# Shaping a minibinder against a PX domain

The target is a PX domain-containing protein from Saprolegniaceae, possibly just one domain of it.

Target sequence: MTIGLSVTGHVEAAAKTVRFYVEMRGHGLHFGFNGRFSQLRALHLRLGSLLKHVDVTLTLPPFPPKHILDNMSSPANVARREAELFDYYTRLCTIDDAVVILAQQPIKAPTETDGVEFTPVQKSSRR

The binder has 64 residues and faces the target with two helices.

Starting design: MFADMSPEEFEEFLRRKRERFAAAYEAAADEYRREGVSPEQLREFVRFAIDYFRRKFEAARRAQ

The predicted pose of the binder on its target:
Amino acid sequence: MTIGLSVTGHVEAAAKTVRFYVEMRGHGLHFGFNGRFSQLRALHLRLGSLLKHVDVTLTLPPFPPKHILDNMSSPANVARREAELFDYYTRLCTIDDAVVILAQQPIKAPTETDGVEFTPVQKSSRR
Amino acid sequence: MFADMSPEEFEEFLRRKRERFAAAYEAAADEYRREGVSPEQLREFVRFAIDYFRRKFEAARRAQ
Repeated sequence: MTIGLSVTGHVEAAAKTVRFYVEMRGHGLHFGFNGRFSQLRALHLRLGSLLKHVDVTLTLPPFPPKHILDNMSSPANVARREAELFDYYTRLCTIDDAVVILAQQPIKAPTETDGVEFTPVQKSSRR
Repeated sequence: MFADMSPEEFEEFLRRKRERFAAAYEAAADEYRREGVSPEQLREFVRFAIDYFRRKFEAARRAQ
């Protein structure tokens, strides 16, 4: 059984920025988070550090490269980014420890530096 | 991942996971230079992880 995953980019017209919405569902989990590409990269680096504390032998998949010269708000570039992030999170979801850490964010980040927003974790209840 | 693991083997797997996740929580708190680690926050973080692995174990058993 695999984690169900969706990645959707939304252009915020007023700010001309793209925000990516990620949703994961499976194994009793249903949660989501969203951020700009650079904020998701910062999250990736944090997850990598936390993962090493759980199991030093585990490594996250590489985060998609930054394309400094690209117009990332164009529909074609948003779609390319969605696919890159979808592939990244698909690979991440094969690592149970990484999924658990991501779903529960174990350490509160300072609000000023935390641009990634998380939806509260919901479990499929079994009594 | 848990296909033929016995319940006893799974409980030992969970014991090791509990220790590792607790250590990871404490290390992350230290890395961010936060004062104190709340015992309740630590217990909730670890419990969440254990619940996840239990659900996967039970699902794997049903698939057999």

The site is a largely helical surface, where the target's Val54 and Val100 offer hydrophobic packing and its Arg46, Asp96 and Asp97 offer charge. Nothing here is measured: all structures and outcomes come from computer prediction. Each candidate adds mutations to the working design, the best binder so far, and is compared with it.

## The binder's two helices

Binder Arg20 packs against target Val54 and hydrogen-bonds to its backbone. How does R20Q rate: helpful, harmful or neutral?

Prediction: It helps greatly, and this becomes the working design. Gln20 keeps only the packing, but the binder shifts, and its Glu31 and Glu35 form salt bridges with target Arg46. The gain probably comes from this new seating.

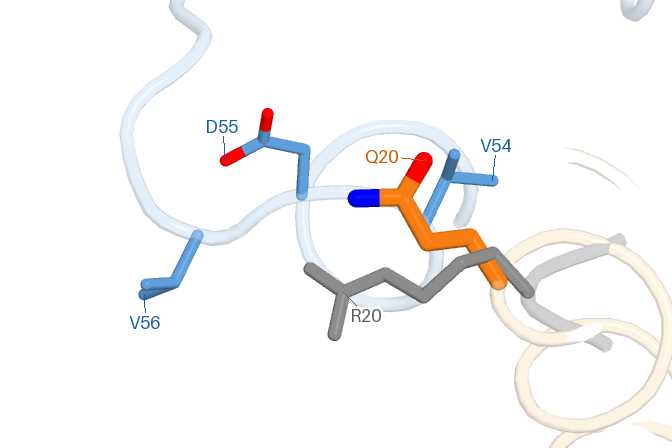
R20Q near target Val54 and Asp55, with the old side chain gray, the new one orange and target residues blue. In every panel, a dashed line is a polar contact in that particular model; only those that persist from model to model count as bonds in the text.

Binder Phe21 touches target Val54, Asp97 and Val100, Phe48 covers Leu29, Val100, Ala103 and Gln104, and Gly36 and Asp51 have no steady partner. Do F21W, G36K, F48R and D51H make a stronger partner?

Prediction: No, a far weaker one. Trp21 hydrogen-bonds to target Asp97, but Arg48 leaves Leu29 and Val100, and the binder moves, breaking its bridges to Arg46. Placing charge beside a hydrophobic patch may contribute.

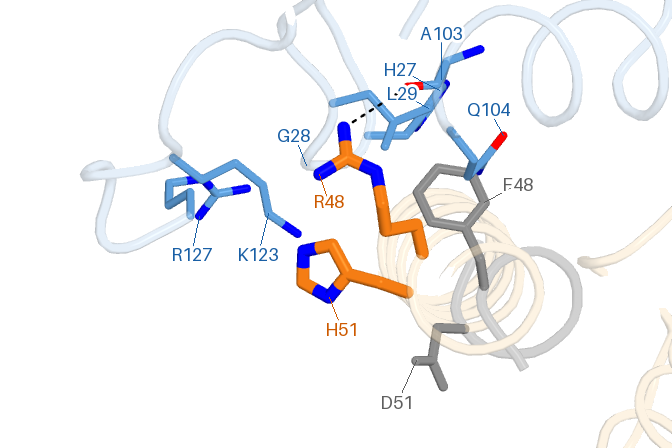
F48R and D51H near target Gly28, Leu29, Ala103 and Gln104.

Binder Tyr52 lies against target His27, Leu29, Val99 and Val100 and hydrogen-bonds to Asp96, which Phe53 also touches. Gly36 and Glu44 lack steady contacts. Is binding lost with G36R, E44R, Y52F and F53M?

Prediction: Yes, it declines. Phe52 keeps much of the packing but has no hydroxyl for target Asp96, a plausible cost. The pose also shifts and the Arg46 bridges disappear.

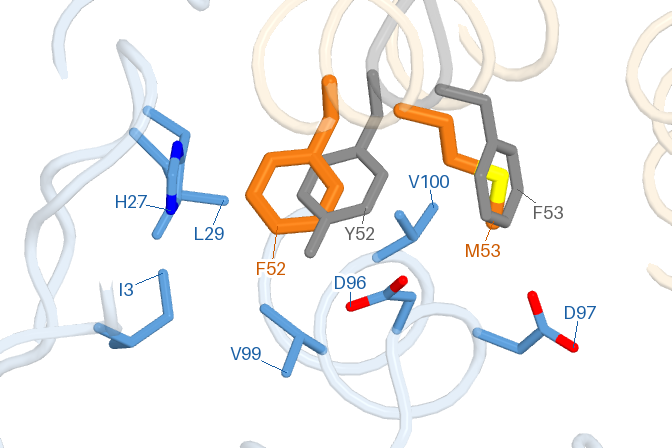
Y52F and F53M near target His27, Leu29, Asp96 and Val100.

Binder Gln20 touches target Val54, Glu31 pairs with Arg46, and Phe48 and Tyr52 cover Leu29 and Val100. Do Q20R, E31R, F48K and Y52D do anything to binding?

Prediction: Yes, they weaken it severely, leaving no reliable pose. Charged groups replace aromatic rings, and might also repel their target neighbours: Asp52 against Asp96, Arg31 against Arg46.

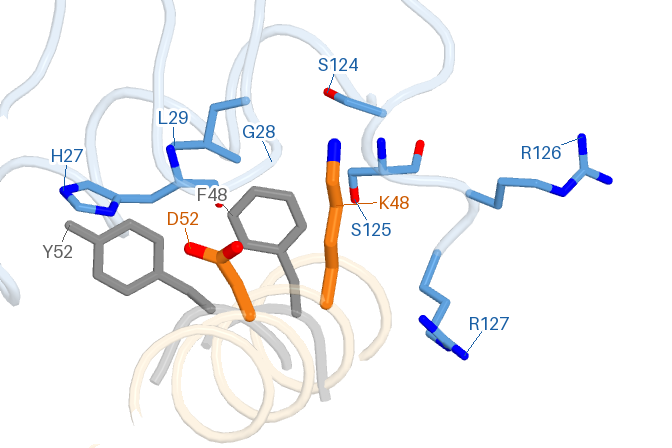
Y52D and F48K laid onto the earlier design's pose, near target His27, Gly28 and Leu29.

Binder Lys56 touches target His27 and both packs against and salt-bridges Asp96. Does K56R help or hurt?

Prediction: It hurts. Arg56 keeps the bridge but loses the packing on target Asp96, while binder Phe21 slips off Asp97 and Val100. The broader arginine tip may disturb the surrounding fit.

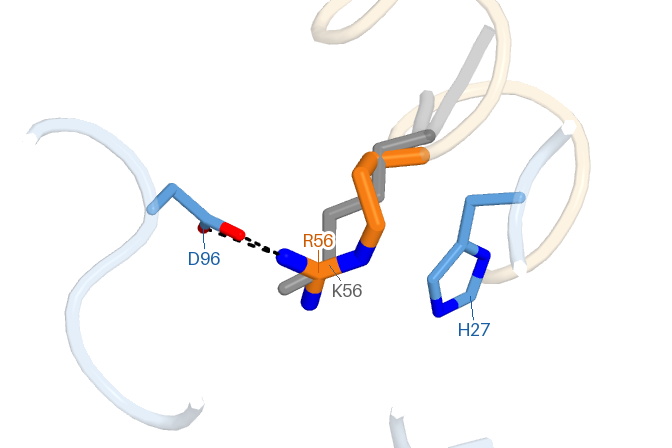
K56R beside target His27 and Asp96.

Binder Gln20 touches target Val54, Val37 touches Lys108, Phe45 meets Gln104 and Ile107, and Arg55 hydrogen-bonds to the His27 backbone. True or false: Q20T, V37I, F45I and R55F strengthen binding.

Prediction: False; it is essentially unchanged, and the working design stays. The bridges to target Arg46 go, but Phe55 rests on His27 and Gly28, Ile45 makes a backbone hydrogen bond with Gln104, and binder Tyr25 reaches Leu50 and Gln105. Gains and losses may cancel.

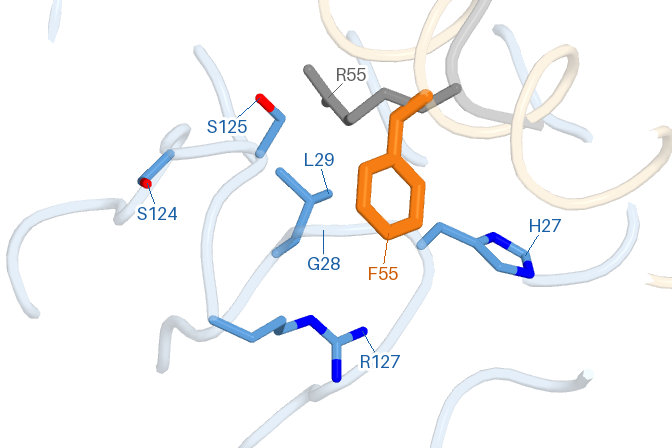
R55F near target His27, Gly28 and Leu29.

Binder Ala28 grazes target Leu50, Phe48 covers the patch around Val100, Phe53 touches Asp96, and Asp51 has no steady partner. How do A28G, F48Y, D51A and F53D rate?

Prediction: They hurt badly, and no dependable pose emerges. Glycine may destabilize the first helix, and Asp53 would put negative charge beside target Asp96.

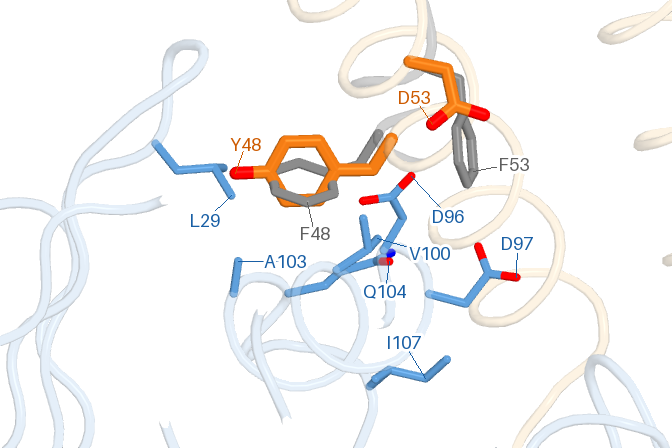
F48Y and F53D near target Leu29, Asp96, Asp97 and Val100.

## The binder's loop and the Arg46 edge

Val37, in the binder's loop, packs against target Lys108. Does V37L give the target a stronger partner?

Prediction: No, a weaker one. Leu37 finds no lasting contact, binder Gln20 leaves target Val54, and Glu31 loses Arg46. Leucine's longer shape may fit this corner poorly.

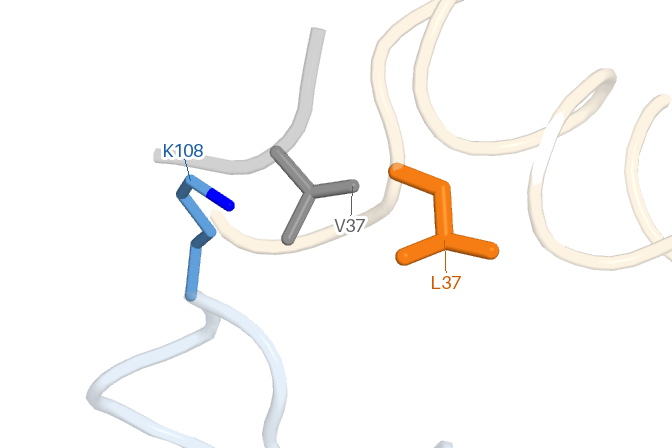
V37L near target Lys108.

Binder Glu31 forms a salt bridge with target Arg46. Is binding lost with E31Q?

Prediction: No, it is preserved, though without a gain to carry forward. Gln31 only brushes target Arg46. The bridge seems dispensable, perhaps because binder Glu35 still pairs with that arginine.

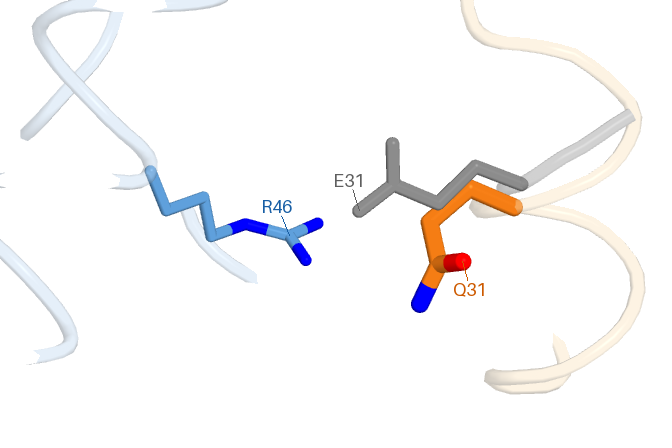
E31Q beside target Arg46.

## The face around His27, Asp96 and Gln104

Binder Phe48 covers target Leu29, Val100, Ala103 and Gln104, Lys56 meets His27 and Asp96, and Arg15 and Ala59 lack steady contacts. Do R15A, F48N, K56R and A59E do anything to binding?

Prediction: Yes, they strengthen it, and all four enter the working design. Glu59 packs against and hydrogen-bonds to target His27, Arg56 keeps the Asp96 bridge, and Asn48 touches only Gln104. Binder Tyr32 and Val37 settle on target Pro106. These additions may outweigh the lost ring, but no single mutation can be credited, and K56R alone was unfavorable.

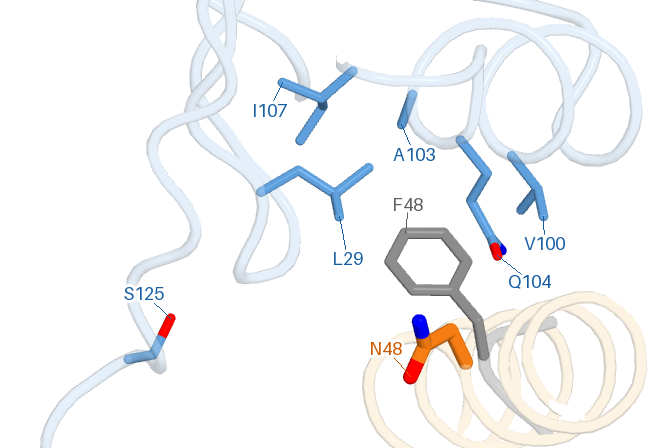
F48N near target Leu29, Val100, Ala103 and Gln104.

Binder Tyr52 packs against target His27, Leu29, Asp96 and Val100, and hydrogen-bonds to Asp96. Does Y52L help or hurt?

Prediction: It hurts greatly. Leu52 retains target Leu29 and Val100 but loses His27 and Asp96, and the Pro106 contacts vanish too. Tyrosine apparently serves both sides of this spot, with a ring for packing and a hydroxyl for the acid.

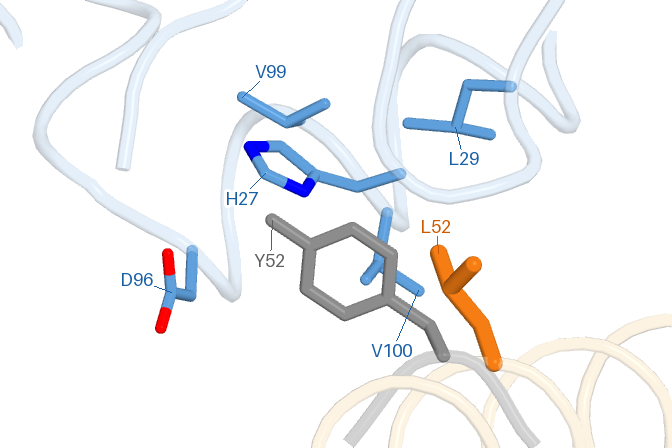
Y52L among target His27, Leu29, Asp96 and Val100.

Binder Glu35 pairs with target Arg46, Tyr52 and Phe53 meet Asp96, and Glu59 bonds to His27. True or false: E35D, Y52M, F53Y and E59D strengthen binding.

Prediction: False; it gets much weaker. Asp35 keeps its bridge and Tyr53 hydrogen-bonds to target Asp97, but Met52 reaches only Leu29 and Val100, much like leucine. The shorter Asp59 and binder Arg55 lose their bonds to target His27, probably compounding the damage.

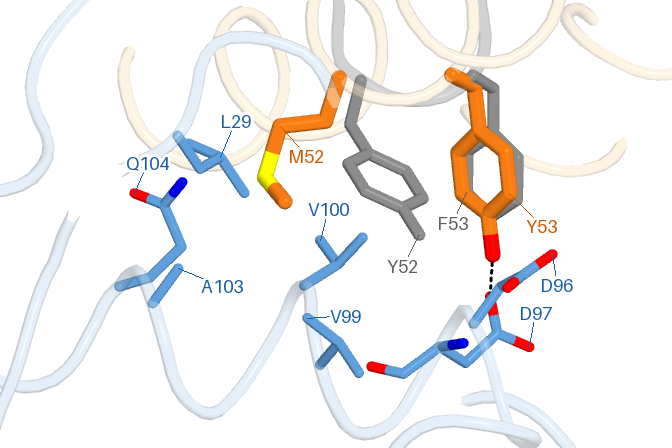
Y52M and F53Y near target Leu29, Asp96, Asp97 and Val100.

Binder Phe45 packs against target Gln104 and makes a backbone hydrogen bond with it. How does F45M rate?

Prediction: Neutral, so Phe45 stays. Met45 preserves these interactions, and binder Tyr25 adds a hydrogen bond to target Gln104. An aromatic ring appears unnecessary here.

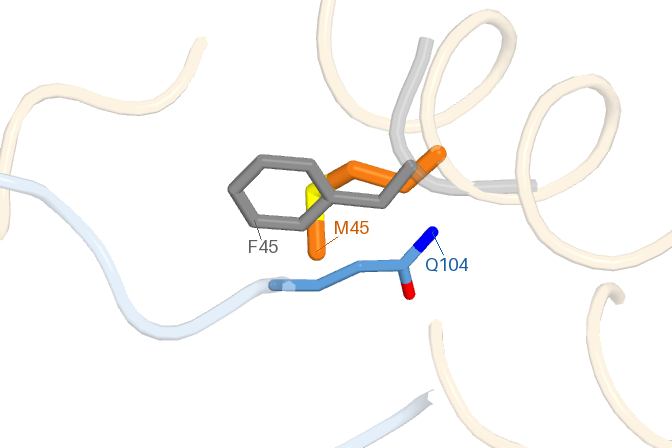
F45M beside target Gln104.

## The Val54 patch and the wider interface

Binder Gln20 touches target Val54, Glu44 grazes Gln104, Arg56 meets His27 and Asp96, and Phe57 has no steady partner. Do Q20E, E44R, R56K and F57Y make a stronger partner?

Prediction: No, a weaker one. Lys56 regains packing on target Asp96, but Glu20 sits near the like-charged Asp97 and the Pro106 contacts are lost. Repulsion may be part of the cause.

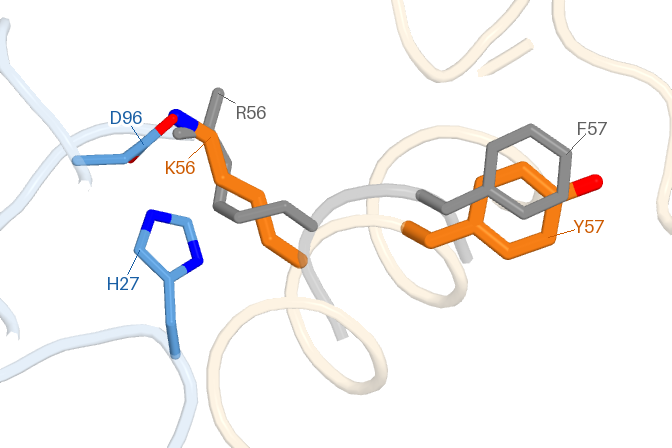
R56K and F57Y near target His27 and Asp96.

Binder Gln20 touches target Val54, Ala27 touches His53, Glu35 pairs with Arg46, and Val37 rests on Pro106. Is binding lost with Q20R, A27P, E35T and V37I?

Prediction: Yes, it declines. Arg20 recovers the hydrogen bond to target Val54's backbone, but the other mutated positions lose their partners. Proline may also distort the first helix.

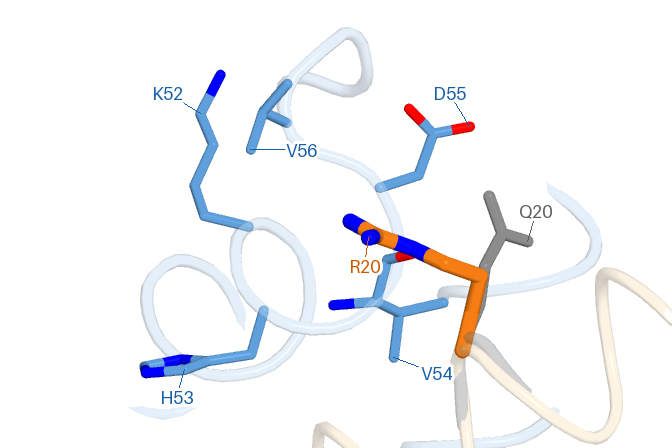
Q20R near target His53, Val54 and Asp55.

Binder Gln20 touches target Val54, Phe21 spans Val54, Asp97, Val100 and Ile101, Tyr25 grazes Ile101 and Gln104, and Glu59 bonds to His27. Do Q20L, F21N, Y25W and E59R do anything to binding?

Prediction: Yes, they weaken it sharply. Trp25 packs against target Leu50, Ile101 and Gln104, yet Asn21 only skims Val54 and Arg59 scarcely meets His27. The new tryptophan packing probably cannot repay those losses.

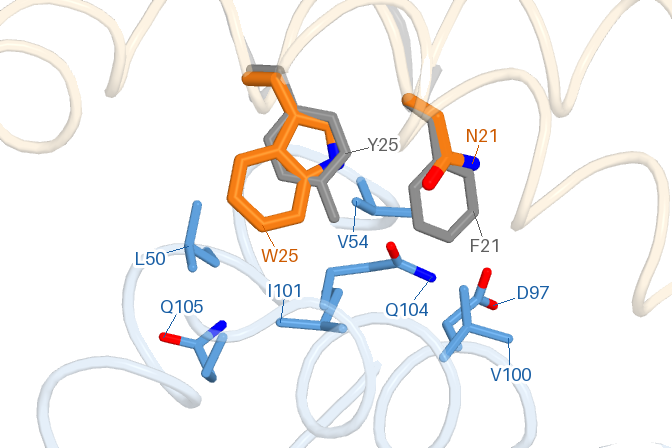
Y25W and F21N near target Leu50, Val54, Val100 and Ile101.

Binder Gln20 touches target Val54, Glu35 pairs with Arg46, Glu44 grazes Gln104, and Ala49 grazes Val100 and Gln104. Do Q20Y, E35D, E44Q and A49L help or hurt?

Prediction: They hurt greatly. Tyr20 still touches target Val54, Asp35 bridges Arg46 and Lys108, and Leu49 packs against Val100, while binder Tyr32 loses Pro106 and Glu59 stops packing on His27. The contacts do not readily explain so large a drop.

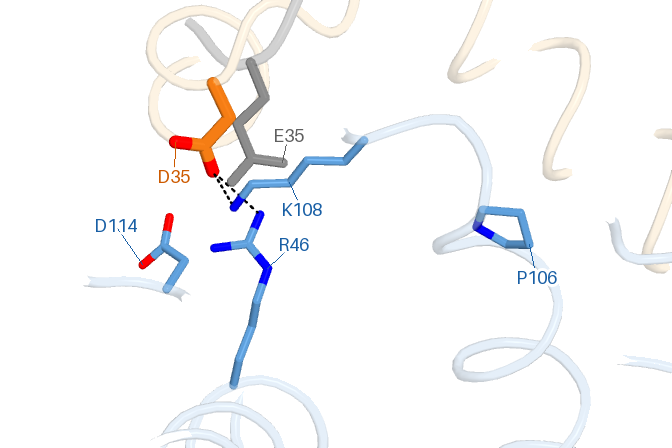
E35D near target Arg46, Pro106 and Lys108.

## The whole interface

The best design carries R15A, R20Q, F48N, K56R and A59E. It is predicted to bind far better than the start, with a confidently modelled interface.

Final design: MFADMSPEEFEEFLARKREQFAAAYEAAADEYRREGVSPEQLREFVRNAIDYFRRRFEEARRAQ

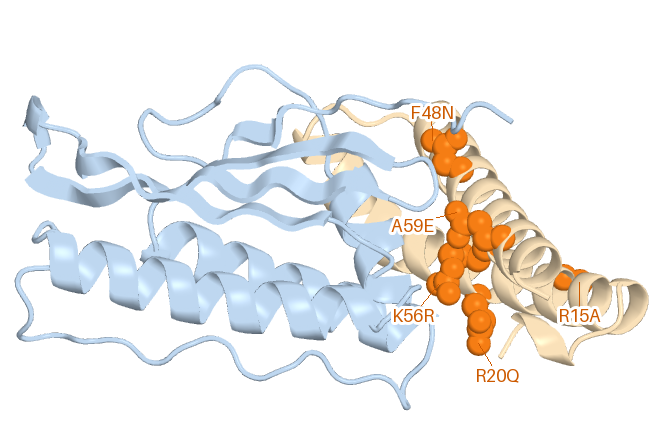
The final complex, with the target pale blue, the binder pale orange and side chains that differ from the start as orange spheres.

The predictions favor tyrosine at binder position 52, packing against target His27, Leu29 and Val100 while hydrogen-bonding to Asp96. Around it, they favor a positive residue at 56 for Asp96 and, on evidence from combined mutations, glutamate at 59 for His27.

On the binder's first helix, they prefer glutamine to arginine at 20. The best model also has Phe21 covering target Val54, Val100 and Ile101, Glu35 facing Arg46, and Tyr32 and the loop's Val37 resting on Pro106. Position 31 tolerates glutamine, 45 accepts methionine, and 48 can do without a ring in the final combination.

The predictions argue against replacing binder Tyr52 or putting leucine at 37. Less certainly, they discourage acids at 20, 52 or 53 near the target's aspartates, positive charge at 48, and glycine or proline within the first helix.